The binder covers a largely helical surface of the flagellar protein FliJ from Spirochaetota, where aromatic and other nonpolar side chains lie among several arginines. Every structure and binding effect described here comes from computation, not measurement.

Target: MKKFKFRLQALLDIREAKEKEVQNELSRVVALQNRERAVQEEYRGRLAEQRGKYAERLRGGGFAPSDIMMYERYIEFAHRVIERQQEKIEAMEPEIKKVRERLVEAARERRVVEKLKEKKWNEYLYELNRETARENDDMNQKLYGRQLRSLTEGAVL

Starting design, a 67-residue minibinder: MDLEEMIEEMTERFEELMEAIEDDEELAEDARDFFRPLIRFLRSGDGDDENMWDLFELFMDLAERAA

In silico complex, binder last:
């Protein structure tokens, strides 16, 4: 029985390695963006907490006017920082889109070779099945011929 | 850490921040509007210690995130 051998396996391996390389690059860029989103959400939570503390202290009274002004300035500065962070997050989208397009192309190139391997594998299976069926037919014809001769010779006696 | 060390550290961080955000006029203005009065407030001694520590930590964190 012949073993299956795909002559372009080295090319397939190269394309799989390239696809994985681009996938790793995409993962790195997306992880950077997600880290920025997580940092922003953590900061939004902190800002909401500070606004709650400020509101509670206002109700308690005795809060100096300068304290009020400083907290209000902090809140304004913090909102602008959040806006700047959001702009940075959105600015990463074109690079991510480009890397995604590169991944799609690398996957397409790998699939071309994969489809050829599937075709060669199916051809191998078809040839193997034909060879097996041919061997079984040859064996059955020899056995049937012997059986027929045996029956005709045995019947004379 | 004493007050003068706090102010010295905040000033260094502020200078780094202003260099990092020089391209964003609105953020730079908001940073100045927070930093300079904060220094005056800390030196006045009019706030309670909890507020002063809160504002110091808020500034240091915000300056890092903005830069």
């Amino acid at each position: 029985m012949k073993k299956f051998k795909f002559r372009l396996q080295a090319l397939l391996d190269i394309r799989e390695a390239k696809e994985k390389e681009v996938q790793n690059e995409l993962s790195r860029v997306v992880a950077l963006q997600n880290r920025e989103r997580a940092v922003q959400e953590e900061y939004r939570g902190r800002l909401a907490e500070q606004r709650g503390k400020y509101a509670e202290r206002l109700r308690g009274g005795g809060f100096a006017p300068s304290d009020i002004m400083m907290y209000e300035r902090y809140i304004e500065f913090a909102h602008r920082v959040i806006e700047r962070q959001q702009e940075k997050i959105e600015a990463m989208e074109p690079e991510i889109k480009k890397v995604r397009e590169r991944l799609v192309e690398a996957a397409r190139e790998r699939r071309v070779v994969e489809k050829l391997k599937e075709k060669k594998w199916n051809e191998y299976l078809y040839e193997l099945n034909r060879e097996t069926a041919r061997e079984n037919d040859d064996m059955n014809q020899k056995l049937y011929g012997r059986q027929l001769r045996s029956l005709t010779e045995g019947a004379v006696l | 850490m004493d007050l003068e060390e706090m102010i010295e550290e905040m000033t260094e961080r502020f200078e780094e921040l202003m260099e990092a955000i020089e391209d964003d006029e609105e953020l730079a203005e908001d940073a100045r509007d927070f930093f300079r009065p904060l220094i005056r407030f800390l030196r006045s001694g009019d706030g309670d210690d909890e507020n002063m520590w809160d504002l110091f930590e808020l500034f240091m964190d915000l300056a890092e995130r903005a830069a």

At the start, the binder's second helix lays L27, F34, P37, L38 and F41 along a stretch of the target that includes M70, R73, Y74 and F77. Its third helix adds L55, L58 and L62, reaching across to target Y43 and Q50. Around these, acidic binder residues pair with target R46, R80 and R84.

The first variant carries D48→Y, in the binder loop between those helices, and predicted binding is stronger. Neither side chain holds a steady contact with the target, so any benefit is probably indirect. Elsewhere, binder M52 settles against target M70 and binder F59 against target F77, while binder L27 and A31 lose some packing. This becomes the best design so far.

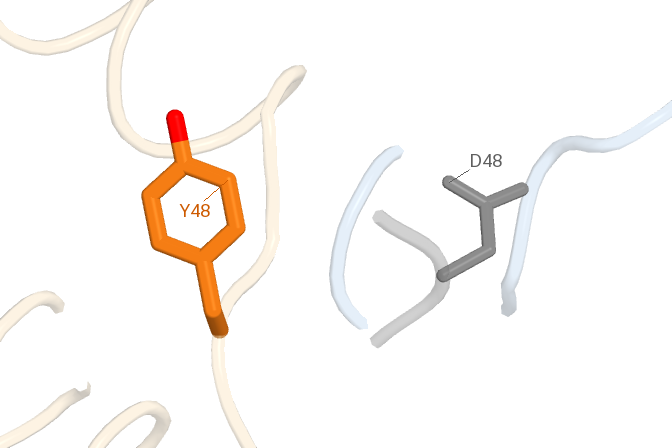
D48→Y with the old binder laid onto the new pose, the old side chain gray and the new one orange; target residues, blue in these close-ups, are too distant to appear. These views use one predicted model apiece and draw its polar contacts as dashes; only those that persist from model to model count as bonds in the text.

F41→S, in the second helix, is computed to be favorable. The phenylalanine rests on target S66, M69 and M70, which serine only grazes. Meanwhile binder P37 gains packing on target M70, and binder Y48 forms a backbone hydrogen bond with target D67. Removing the ring may let the nearby loop sit closer. S41 is carried forward with Y48.

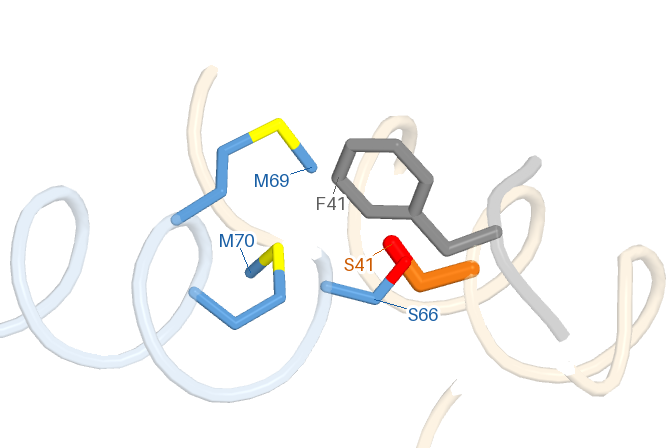
Binder F41→S beside target S66, M69 and M70.

With L55→I in the third helix, predicted binding is much weaker. Leucine touches target M70, Y71 and Y74, whereas isoleucine keeps the tyrosines but loses the methionine. The hydrogen bond from binder Y48 to target D67 also goes. The two side chains are equally large, which suggests that shape matters here: isoleucine branches closer to the backbone. L55 stays.

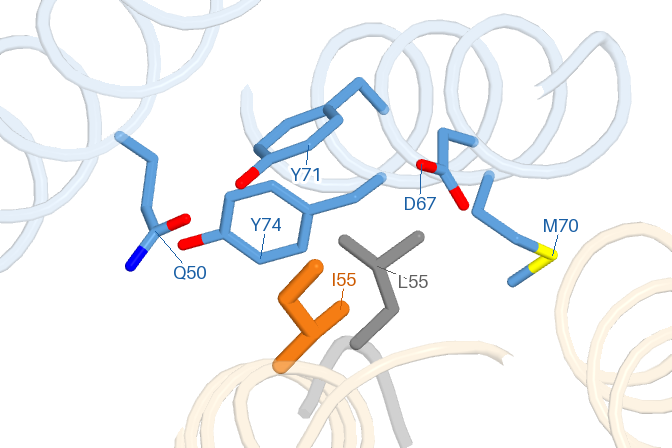
Binder L55→I among target Q50, D67, M70, Y71 and Y74.

A variant combining D24→Y, S41→L and L62→I is expected to be a far weaker binder, and no reliable complex emerges for it. It removes the acid that pairs with target R84, restores bulk at binder position 41, and reshapes the leucine lying against target Y43, F77, A78 and V81. Any of these could be responsible, and none is kept.

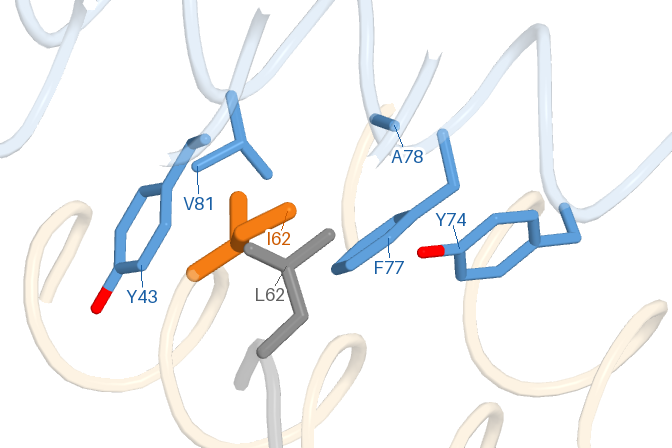
Binder L62→I with target Y43, Y74, F77, A78 and V81.

F59→Y, in the third helix, is computed to be strongly unfavorable, again leaving the binder without a dependable placement. The phenylalanine packs against target F77, and tyrosine adds only a hydroxyl. One plausible reading is that this polar group has neither room nor a partner in a nonpolar environment. F59 is retained.

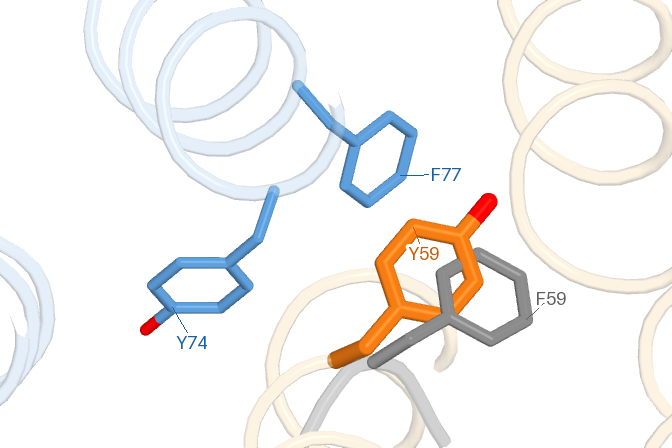
Binder F59→Y near target Y74 and F77.

Making Y48→D, N51→R and R65→G together leaves predicted binding about the same. Binder position 48 keeps its backbone hydrogen bond to target D67. The new R51 forms a salt bridge with that aspartate and reaches target G62 and F63, but it trades a hydrogen bond to target R57 for a nearby like charge. Glycine gives up the contacts of binder R65 with target E42 and R46 and hardly reaches target Y43. Gains and losses may cancel, and the best design so far is unchanged.

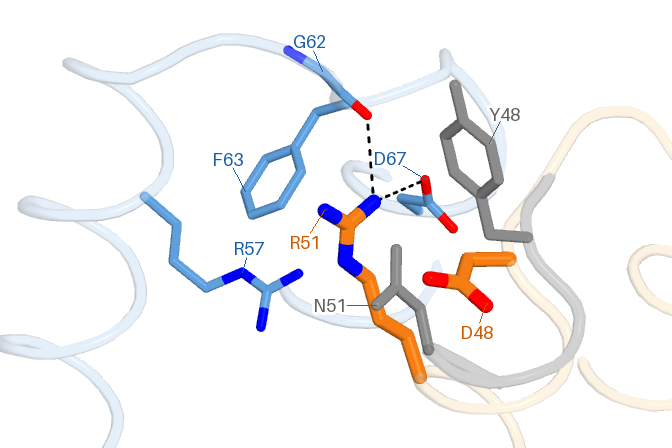
Binder N51→R and Y48→D with target R57, G62, F63 and D67.

Y48→V makes no appreciable difference to predicted binding. Valine preserves the backbone hydrogen bond to target D67 and adds some packing on it, so the aromatic ring appears dispensable in this loop. The design keeps Y48.

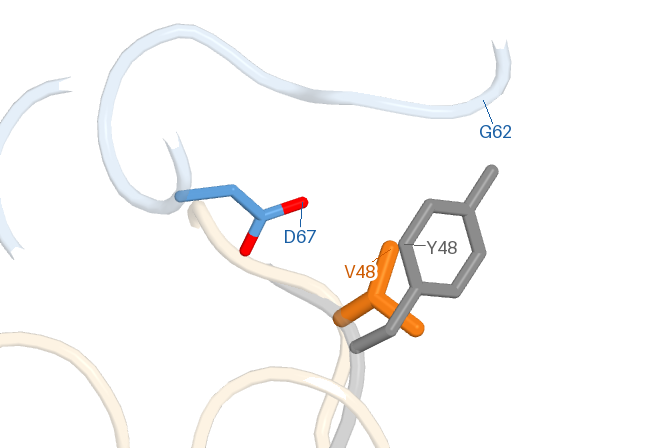
Binder Y48→V near target G62 and D67.

When F34→M, P37→Y and S41→H are combined in the second helix, predicted binding is much weaker and the complex cannot be modelled with confidence. Beforehand, binder F34 covers target M70, R73 and Y74, with binder P37 also on M70 and R73. The variant swaps that phenyl ring for a flexible chain and enlarges the next two positions on the same face. This may spoil the fit around target M70, though the separate effects are unknown. All three are dropped.

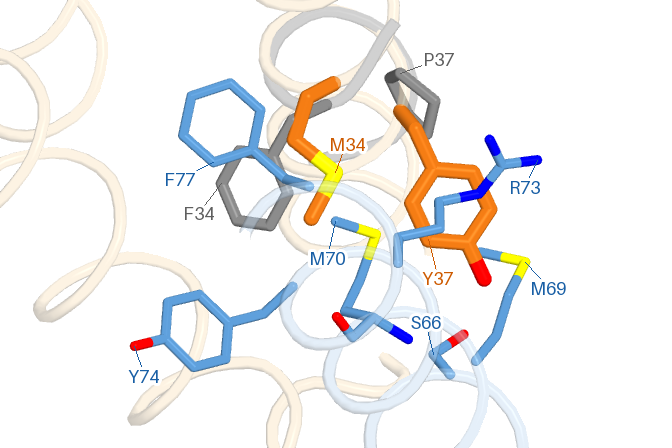
Binder P37→Y and F34→M, laid onto the earlier design's pose, with target S66, M69, M70, R73, Y74 and F77.

The variant with Y48→N, L58→G and D61→E is expected to be a stronger binder. Asparagine keeps the backbone hydrogen bond to target D67, and glycine gives up most of the leucine's contact with target Q50 and Y74. The longer glutamate retains the salt bridge to target R46 and now packs against it too. Binder D54 also pairs with target R57, and binder L62 gains target R46 and Y74. Less bulk at position 58 may let the third helix settle closer, but no single mutation can take the credit. All three enter the best design so far.

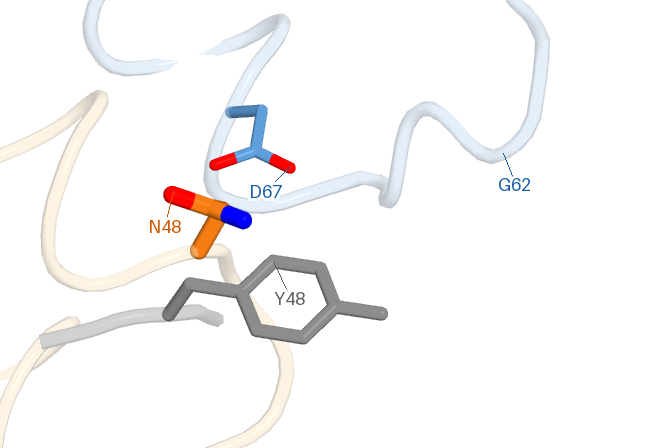
Binder Y48→N near target G62 and D67.

R65→E, near the end of the third helix, is computed to be roughly neutral. The binder's arginine forms a salt bridge with target E42, and glutamate puts a like charge there instead, while still packing on target V39 and Y43. Tolerance of a charge reversal suggests that this peripheral ion pair contributes little. The arginine stays.

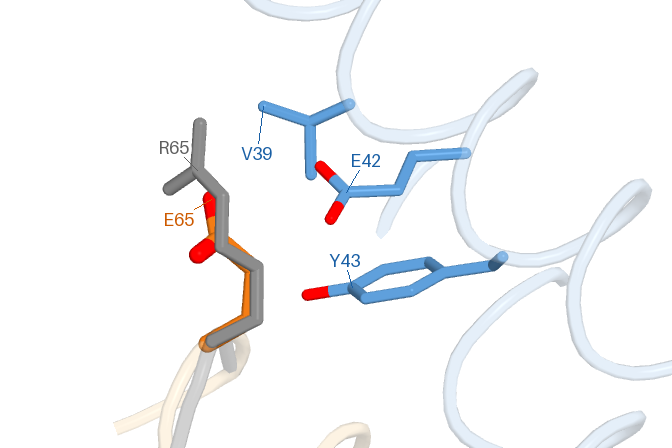
Binder R65→E with target V39, E42 and Y43.

Predicted binding is also essentially unchanged by N51→H, L62→V and R65→E together. Histidine keeps the hydrogen bond to target R57 and adds one to the backbone of target D67. Valine loses target Y74 and A78 but picks up V81, still touching Y43, R46 and F77, and the glutamate again sits near target E42. A smaller nonpolar residue can thus serve at binder position 62, at least in this combination. The variant is not adopted.

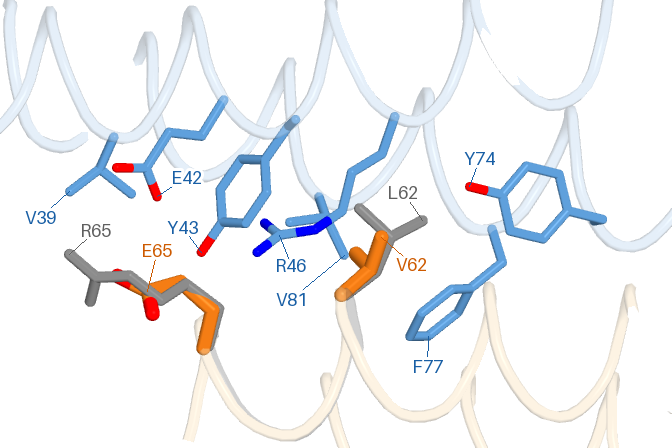
Binder L62→V and R65→E with target V39, E42, Y43, R46, Y74, F77 and V81.

With N48→D, the design is expected to bind about as well as the best design so far. Aspartate adds a salt bridge to target R57 and keeps the backbone hydrogen bond to target D67. This is the starting residue, so the earlier benefit of replacing it seems to depend on the surrounding sequence. N48 remains.

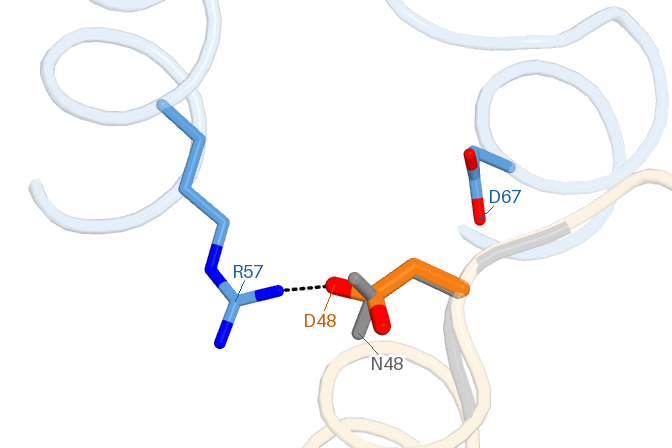
Binder N48→D with target R57 and D67.

M1→S, at the binder's N-terminus, is computed to be very unfavorable, with no trustworthy bound arrangement. The methionine has no steady contact with the target, so the interface offers no explanation. M1 is kept.

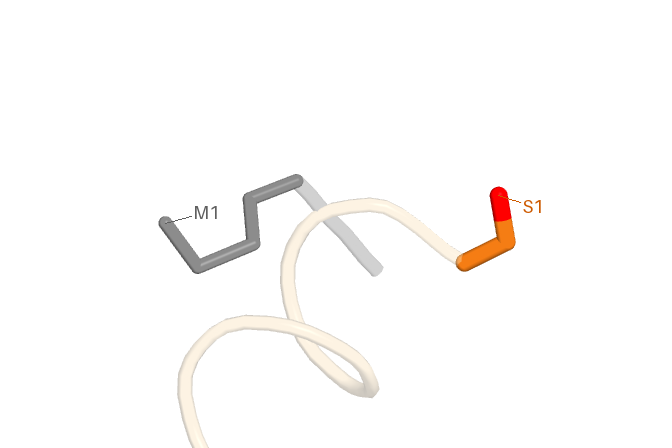
Binder M1→S, laid onto the earlier design's pose, with no target residue near enough to show.

For R43→K in the binder's second helix, predicted binding holds level. Neither residue engages the target steadily, and the positive charge is conserved, so little change is unsurprising. The mutation is not carried forward.

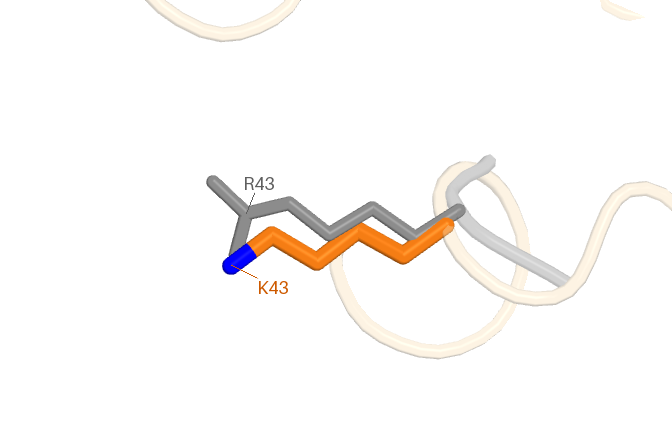
Binder R43→K, with no target residue in range.

P37→Y on its own gives weaker predicted binding. Proline touches target R73, and tyrosine extends that contact to M69 and M70, but the backbone hydrogen bond between binder D33 and target R73 disappears. The larger ring, or the loss of proline's backbone constraint, may move this part of the helix. P37 stays.

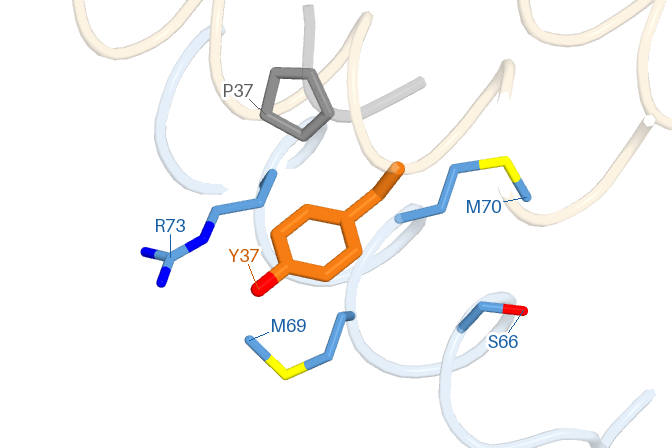
Binder P37→Y with target S66, M69, M70 and R73.

The binder loop mutation D46→S is computed to have little effect. Both side chains are small and polar, and both residues hydrogen bond to target S66, so the charge seems unnecessary. The best design so far keeps its aspartate.

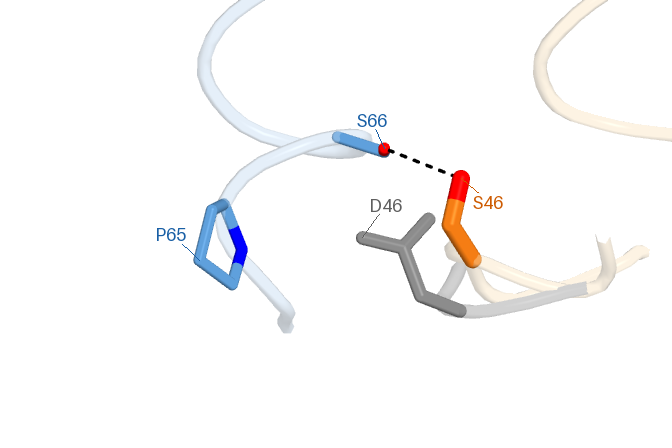
Binder D46→S beside target P65 and S66.

F34→W is expected to make a much weaker binder. Tryptophan touches target M70, R73 and Y74 just as phenylalanine does, but binder D46 loses its hydrogen bond to target S66, and binder E61 its packing on target R46. The larger ring may act as a wedge that loosens distant contacts. F34 is retained.

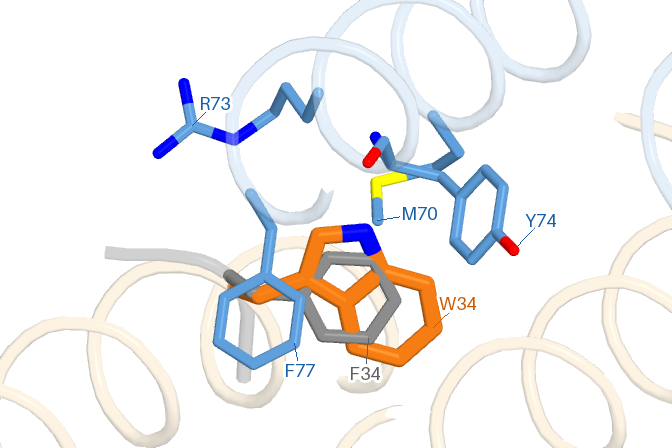
Binder F34→W against target M70, R73, Y74 and F77.

With D33→Y in the second helix, predicted binding is far weaker. The aspartate has a backbone hydrogen bond with target R73, whereas tyrosine makes no steady contact. The binder shifts, and its D46 and M52 lose target S66 while its L62 loses target R46. A small acidic residue may suit this arginine-rich edge better than a bulky ring. The mutation is discarded.

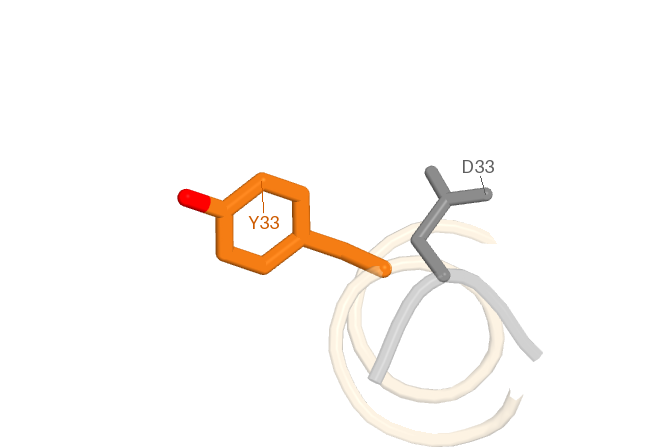
Binder D33→Y with the old binder laid onto the new pose; no target residue is close enough to draw.

The best design overall is the variant that introduced Y48→N, L58→G and D61→E. Relative to the start it carries F41→S, D48→N, L58→G and D61→E. Its interface is modelled with confidence, and its predicted binding is far stronger than that of the starting design.

Final design: MDLEEMIEEMTERFEELMEAIEDDEELAEDARDFFRPLIRSLRSGDGNDENMWDLFEGFMELAERAA

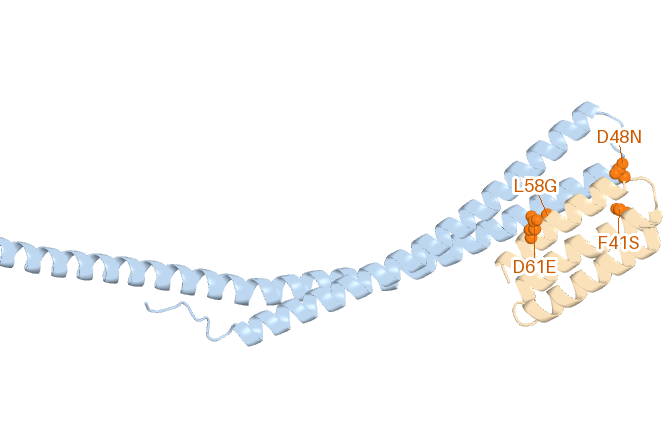
The final complex, with the target pale blue, the binder pale orange and side chains that differ from the start shown as orange spheres.

On this target, the predictions favor a closely fitted nonpolar core over M70, Y71, Y74 and F77. The binder supplies it with phenylalanine at 34 and 59 and leucine at 55, supported by L27, L38, M52 and an aliphatic residue at 62. Along the second helix they favor aspartate at 33 and proline at 37, next to target R73, and a small serine at 41. Glycine at 58 and glutamate at 61 are favored only as part of a combination.

Around the core, the favored design pairs binder D24, D30, D54 and E61 with target R84, R80, R57 and R46 respectively, although none of these pairs is tested in isolation. Binder positions 43, 46, 48 and 65 accept alternatives with little predicted effect, and at 48 the recurring contact is a backbone hydrogen bond to target D67. The predictions argue against tyrosine at 33, 37 or 59, tryptophan at 34, isoleucine at 55 and, for unexplained reasons, serine at position 1. Across the core, they favor side chains that fit the available space over larger ones that touch more of the target.